# Side-chain choices for a nanobody against a carboxymuconolactone decarboxylase family protein

The target was a bacterial protein of the carboxymuconolactone decarboxylase family. Its site spanned several helical segments, a short connecting loop and the start of the C-terminal tail.

Target sequence: MKLPDTYRGVNARYPEVARAFQALGDAIHSAGPLTERERRLVKLAIAVGARLEGGVHSNARKCLYSGMQPDEVRQVALLALTTIGFPSMAAALTWIEDVIGSAKAGSHDAAAEPEEP

Starting nanobody (VHH): AVQLQASGGGFVQPGGSLRLSCAASGFSLSTDNMGWFRQAPGKEREFVSYINNGGDFTYYADSVKGRFTISRDNSKNTVYLQMNSLRAEDTATYYCAKLKEHGNIFSPGGYDYWGQGTQVTVSS

Folding the sequences together gives this model.
Amino acid sequence: MKLPDTYRGVNARYPEVARAFQALGDAIHSAGPLTERERRLVKLAIAVGARLEGGVHSNARKCLYSGMQPDEVRQVALLALTTIGFPSMAAALTWIEDVIGSAKAGSHDAAAEPEEP
Amino acid sequence: AVQLQASGGGFVQPGGSLRLSCAASGFSLSTDNMGWFRQAPGKEREFVSYINNGGDFTYYADSVKGRFTISRDNSKNTVYLQMNSLRAEDTATYYCAKLKEHGNIFSPGGYDYWGQGTQVTVSS
Repeated sequence: MKLPDTYRGVNARYPEVARAFQALGDAIHSAGPLTERERRLVKLAIAVGARLEGGVHSNARKCLYSGMQPDEVRQVALLALTTIGFPSMAAALTWIEDVIGSAKAGSHDAAAEPEEP
Repeated sequence: AVQLQASGGGFVQPGGSLRLSCAASGFSLSTDNMGWFRQAPGKEREFVSYINNGGDFTYYADSVKGRFTISRDNSKNTVYLQMNSLRAEDTATYYCAKLKEHGNIFSPGGYDYWGQGTQVTVSS
């Protein structure tokens, strides 16, 4: 399921909901001892396991935009193989490649999607 | 001493090209992620381009996409910024810098080991 246009519309139309959701995310990020790197990888893995295309795009960008290498990001999808199966893992890998390919080509397409907290 | 040296700036007419170089001394760039920033007088430093340590992930600011190309040659310990189709708005001092561990690639605060800037002036 692709969420970017609908999700962007919700944030603009319901800004208090968007702010509250962001605040919840911030609180969760600070609630325990995991490093920022560990949290980013875990959140990407959750999106992969949930088969959320928009979540995978958003979290993969956060990983890459913090200097992680593309192969580190790809490995998160590969690690899911034995739990979610090959077709679901391959889909998630395709979504990760969407982000890597967009950034490499200098495209605006991946950057147009709203960021998850 | 650990140093980054940006060079290759100059005066060029609109539509012209320049190639900037960022050479490292005192350390190896082969494990480092690198960025280019620029600063016009009276403005904040702004993100221009990023390249990861392997050169297989790059990113460009919207204002330079399609005109600038970042590359690296780790055997020469150097990162390059090829600037084509230059415009007056590209006039700035250009800086290269090394990304901190887990730094935000778009923010100057995400970088350390800033090179000395090189001036690019685009004027008819």

Every structure here was a computed model of nanobody and target, and every binding outcome was predicted from those models rather than measured. Numbering runs sequentially along each chain, not by an antibody scheme. Each mutant was built on and compared with the template, meaning the best nanobody up to that point.

## CDR2 against the target's helices

F57L changed the binder's Phe57, which rested against target Leu64, Pro70, Ile100 and Ala103. The predicted call was enhanced binding, and this mutant became the template. Leu57 kept all those partners except Ile100. A smaller aliphatic group may have fitted this hydrophobic patch more comfortably than a ring, though the contacts alone did not explain the gain.

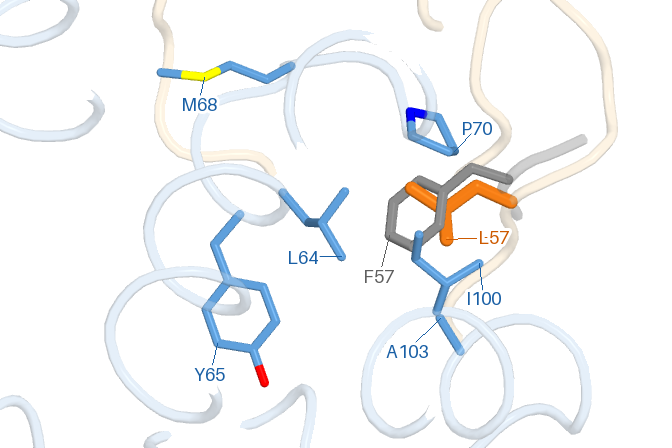
F57L, with the old side chain in gray, the new one in orange, and target residues including Leu64, Pro70, Ile100 and Ala103 in blue. Dashes in these pictures mark polar contacts in a single prediction; the text goes by what most predictions agree on, which may be fewer bonds.

Y59F removed the hydroxyl from binder Tyr59, which lay against target Tyr65 and Ala103. It made predicted binding about the same, so the template kept tyrosine. Phe59 touched the same two residues, suggesting that the ring did the work.

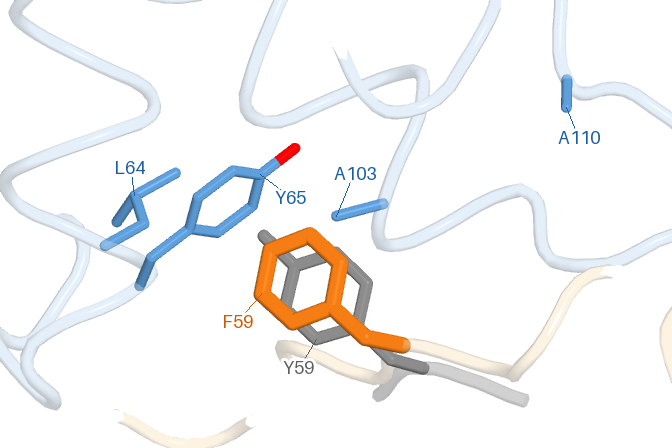
Y59F beside target Leu64, Tyr65 and Ala103.

## Around the target's Tyr65 to Gln69 stretch

L99D put an acid in place of CDR3's Leu99, which only grazed target Ser66 and Gly67. With it, the target was predicted to be engaged less well than by the template. No reliable pose emerged, so any explanation is tentative, but a carboxylate may have been costly to shield from water there.

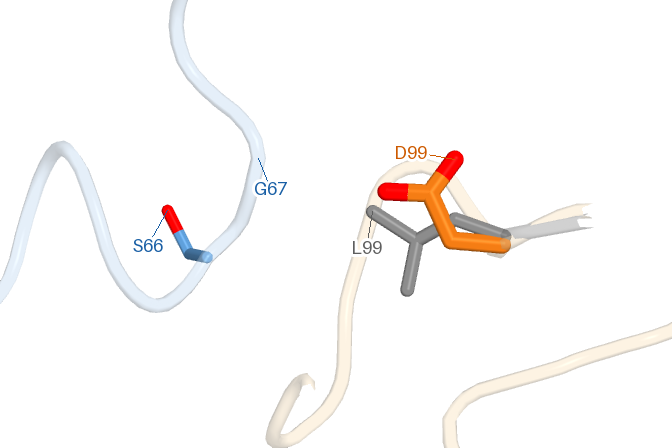
L99D laid onto the template's pose, near target Ser66 and Gly67.

I105E replaced CDR3's Ile105, which leaned on target Tyr65 and shared a backbone-to-backbone hydrogen bond with it. Recognition was expected to deteriorate sharply, and isoleucine stayed. The mutant could not be placed with confidence. Glutamate has the same backbone groups, so the likely trouble was trading a compact hydrophobic side chain for a charged one.

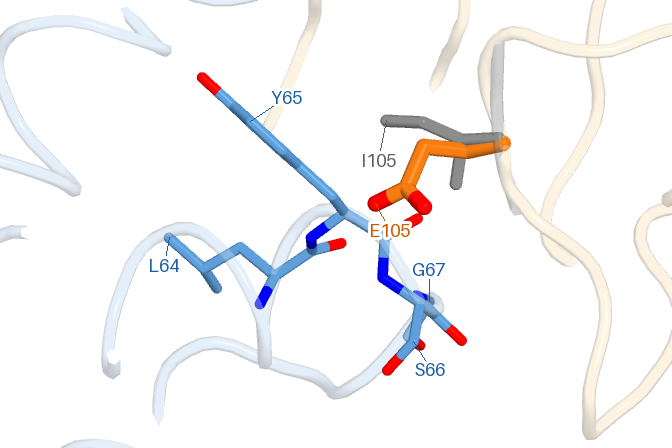
I105E overlaid on the template's pose, with target Leu64 through Gly67.

N53R lengthened CDR2's Asn53, which hardly reached target Gln69. The result was a predicted gain in affinity, and N53R joined F57L in the template. Arg53 lay against Gln69, probably because its long side chain spanned a gap that asparagine could not.

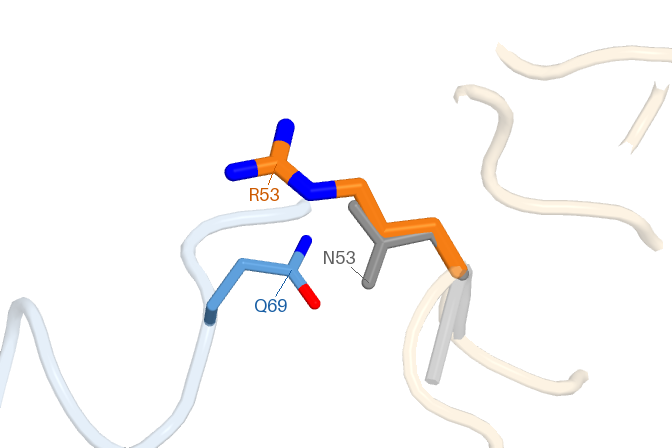
N53R next to target Gln69.

I105Y put an aromatic ring at binder Ile105, the residue holding target Tyr65 through both backbone and side chain. The computed verdict was greatly reduced binding, and the template stood. There was no dependable pose to inspect. Since an uncharged residue also failed here, shape seemed to matter as well as charge.

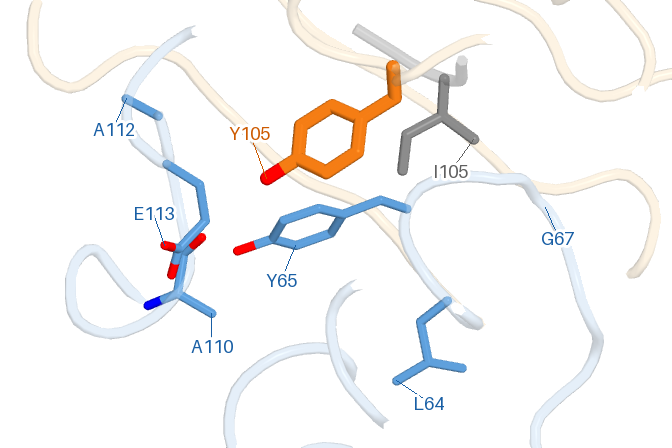
I105Y with target Leu64, Tyr65, Gly67 and several tail residues.

Y50Q swapped CDR2's Tyr50, which just brushed target Gly67, for a flexible amide. It made modelled binding much weaker and was dropped. Gln50 had no lasting target contact, while binder Leu57 left target Leu64 and met Lys104. That knock-on change suggested that the tyrosine helped position its neighbors.

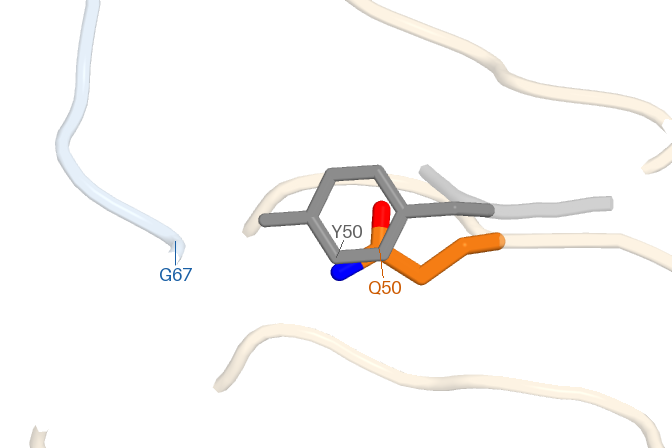
Y50Q near target Gly67.

N33Y enlarged CDR1's Asn33, which hydrogen-bonded to the target's Gly67 backbone and to Gln69. With tyrosine in place, predicted engagement was far poorer than the template's. The model gave no trustworthy pose. A bulky ring probably could not reproduce the bonds of a small amide so close to the loop.

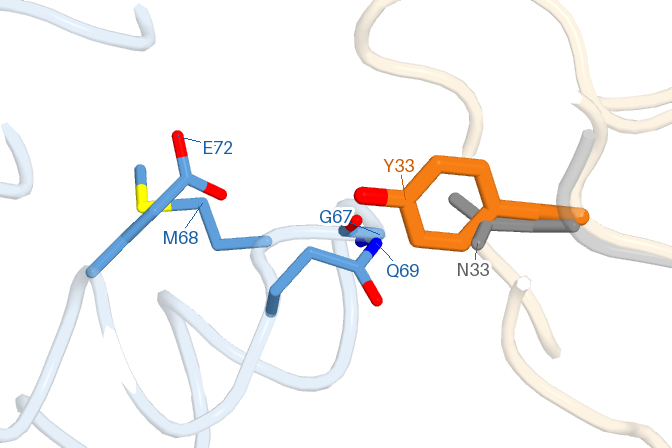
N33Y superimposed on the template's pose, by target Gly67, Met68, Gln69 and Glu72.

R53H exchanged binder Arg53, which lay along target Gln69, for a shorter ring. Recognition was predicted to deteriorate, so arginine remained. His53 still touched Gln69 and even added a hydrogen bond to it. That bond apparently did not compensate for losing arginine's reach or positive charge.

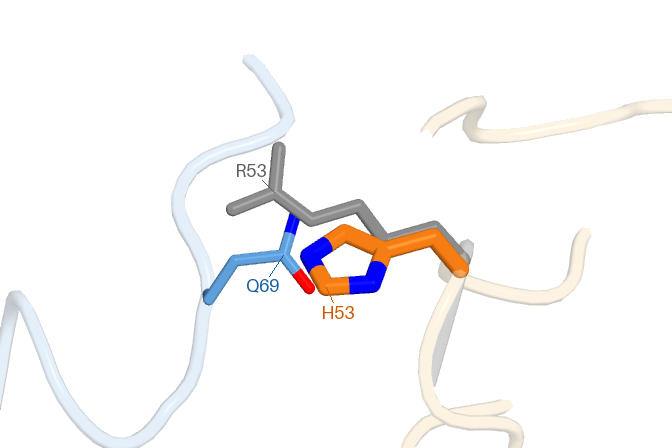
R53H alongside target Gln69.

## The flanks at target Ala103 and Arg37

T58I altered CDR2's Thr58, which made only glancing contact with target Ala103. Computed affinity showed essentially no change, and the substitution was not kept. Ile58 skimmed target Ala103, Lys104 and Gly106, presumably too loosely for its extra hydrophobic surface to count.

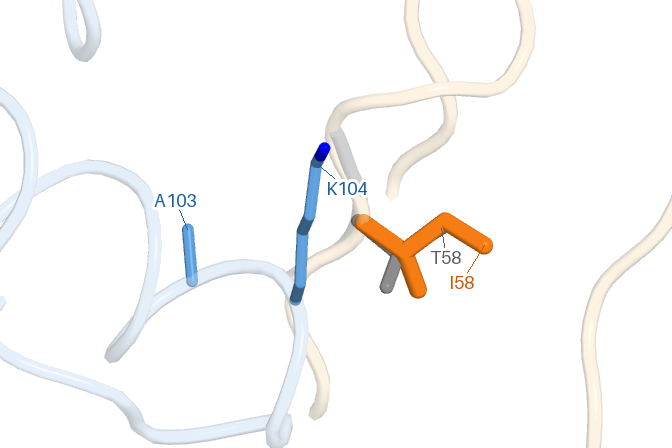
T58I near target Ala103 and Lys104.

H102M replaced CDR3's His102, which sat against target Arg37. The prediction was enhanced binding, and H102M entered the template. Met102 contacted target Glu36, Arg37, Ser66 and Met68, and the nanobody's pose shifted. A flexible, nonpolar chain plausibly settled between helix and loop better than a rigid, polar ring, although the shift may also have contributed.

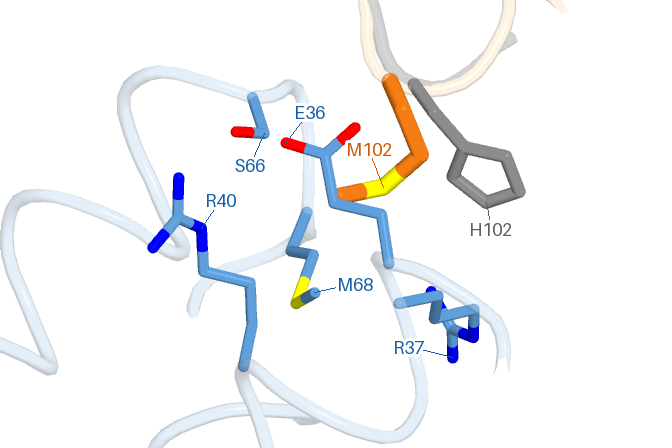
H102M among target Glu36, Arg37, Arg40, Ser66 and Met68.

## CDR3 and CDR2 along the central loop

I105W placed the largest side chain at binder Ile105, still the backbone and packing partner of target Tyr65. It made predicted binding far weaker, and the template was unchanged. Yet Trp105 kept both interactions and added hydrogen bonds to the target's Leu64 and Tyr65 backbone. Binder Asn33 also gained packing against target Gly67, and binder Asn104 a hydrogen bond to target Ser66. These contacts did not explain the loss, but all three replacements pointed to a preference for a compact aliphatic residue.

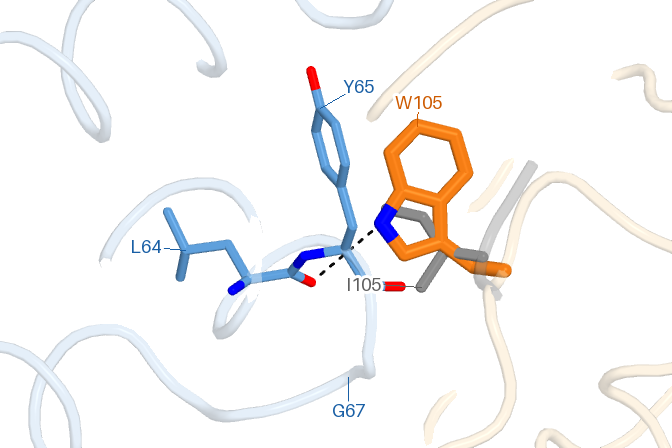
I105W beside target Leu64, Tyr65 and Gly67.

F106D changed CDR3's Phe106, which in this template touched target Tyr65 and His108. With aspartate there, the target was engaged less well in the prediction, so phenylalanine stayed. Asp106 scarcely reached Tyr65 and lost His108, probably because a short acid lacks the broad surface needed to meet both rings.

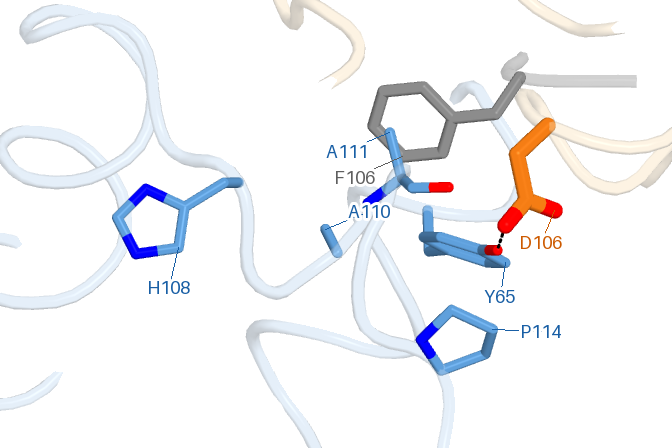
F106D with target Tyr65, His108 and nearby tail residues.

R53E reversed the charge of binder Arg53, the neighbor of target Gln69. Recognition was expected to worsen, and the mutant was set aside. Glu53 still packed against Gln69, so the contacts offered no explanation. Taken with asparagine and histidine, the result suggested that arginine's length, its charge or both were useful.

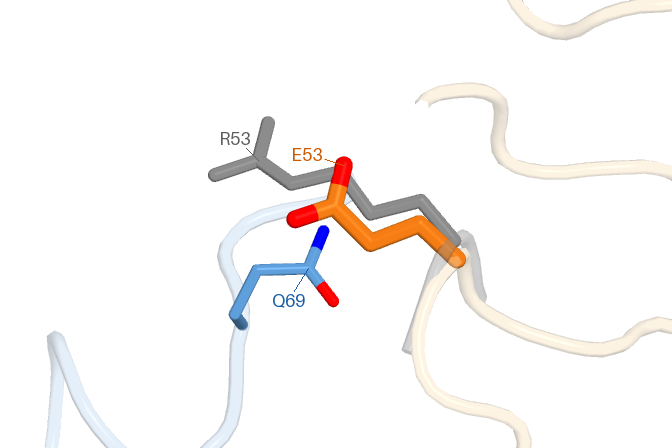
R53E against target Gln69.

Y50A stripped the ring from binder Tyr50, still only in light contact with target Gly67. The outcome was a predicted loss in affinity, and tyrosine was retained. Ala50 made no consistent target contact, and binder Leu57 again picked up target Lys104. The penalty was milder than with glutamine, albeit on a different template, and both results fitted a supporting role for the ring.

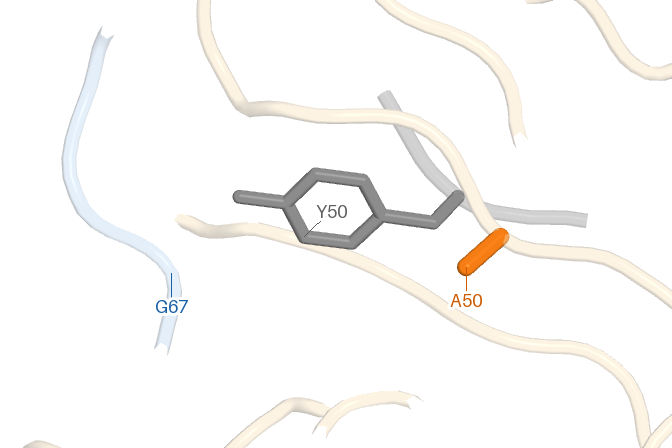
Y50A close to target Gly67.

## The interface as a whole

The best design was F57L+N53R+H102M. It was predicted to bind far better than the starting nanobody, with moderate confidence in its modelled interface.

Final sequence: AVQLQASGGGFVQPGGSLRLSCAASGFSLSTDNMGWFRQAPGKEREFVSYINRGGDLTYYADSVKGRFTISRDNSKNTVYLQMNSLRAEDTATYYCAKLKEMGNIFSPGGYDYWGQGTQVTVSS

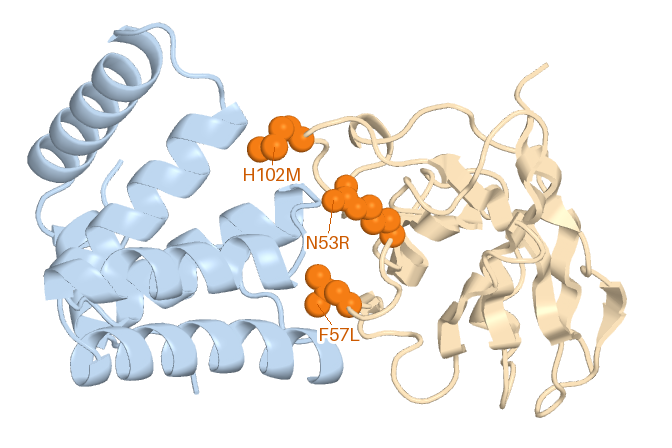
The final complex, with the target in pale blue, the binder in pale orange and the side chains changed by F57L+N53R+H102M as orange spheres.

The predictions favored a binder centered on the target's Tyr65 to Gln69 stretch. On the polar side, that meant a small amide at binder position 33 bonding to Gly67 and Gln69, and a long, positive arginine at 53. Binder Asn52 also bonded to Gln69, and framework Lys65 touched target Gly106, but neither was varied.

Around target Tyr65, the models preferred a compact isoleucine at binder position 105 and phenylalanine at 106, while either tyrosine or phenylalanine served at 59. They also favored leucine at 57 against target Leu64 and Pro70, and a flexible methionine at 102 between target Arg37 and Met68.

The changes to avoid were acids at binder positions 53, 99, 105 and 106, histidine at 53, and large aromatics at 33 or 105. The binder's Tyr50 and Leu99 were best left in place, even though they hardly touched the target.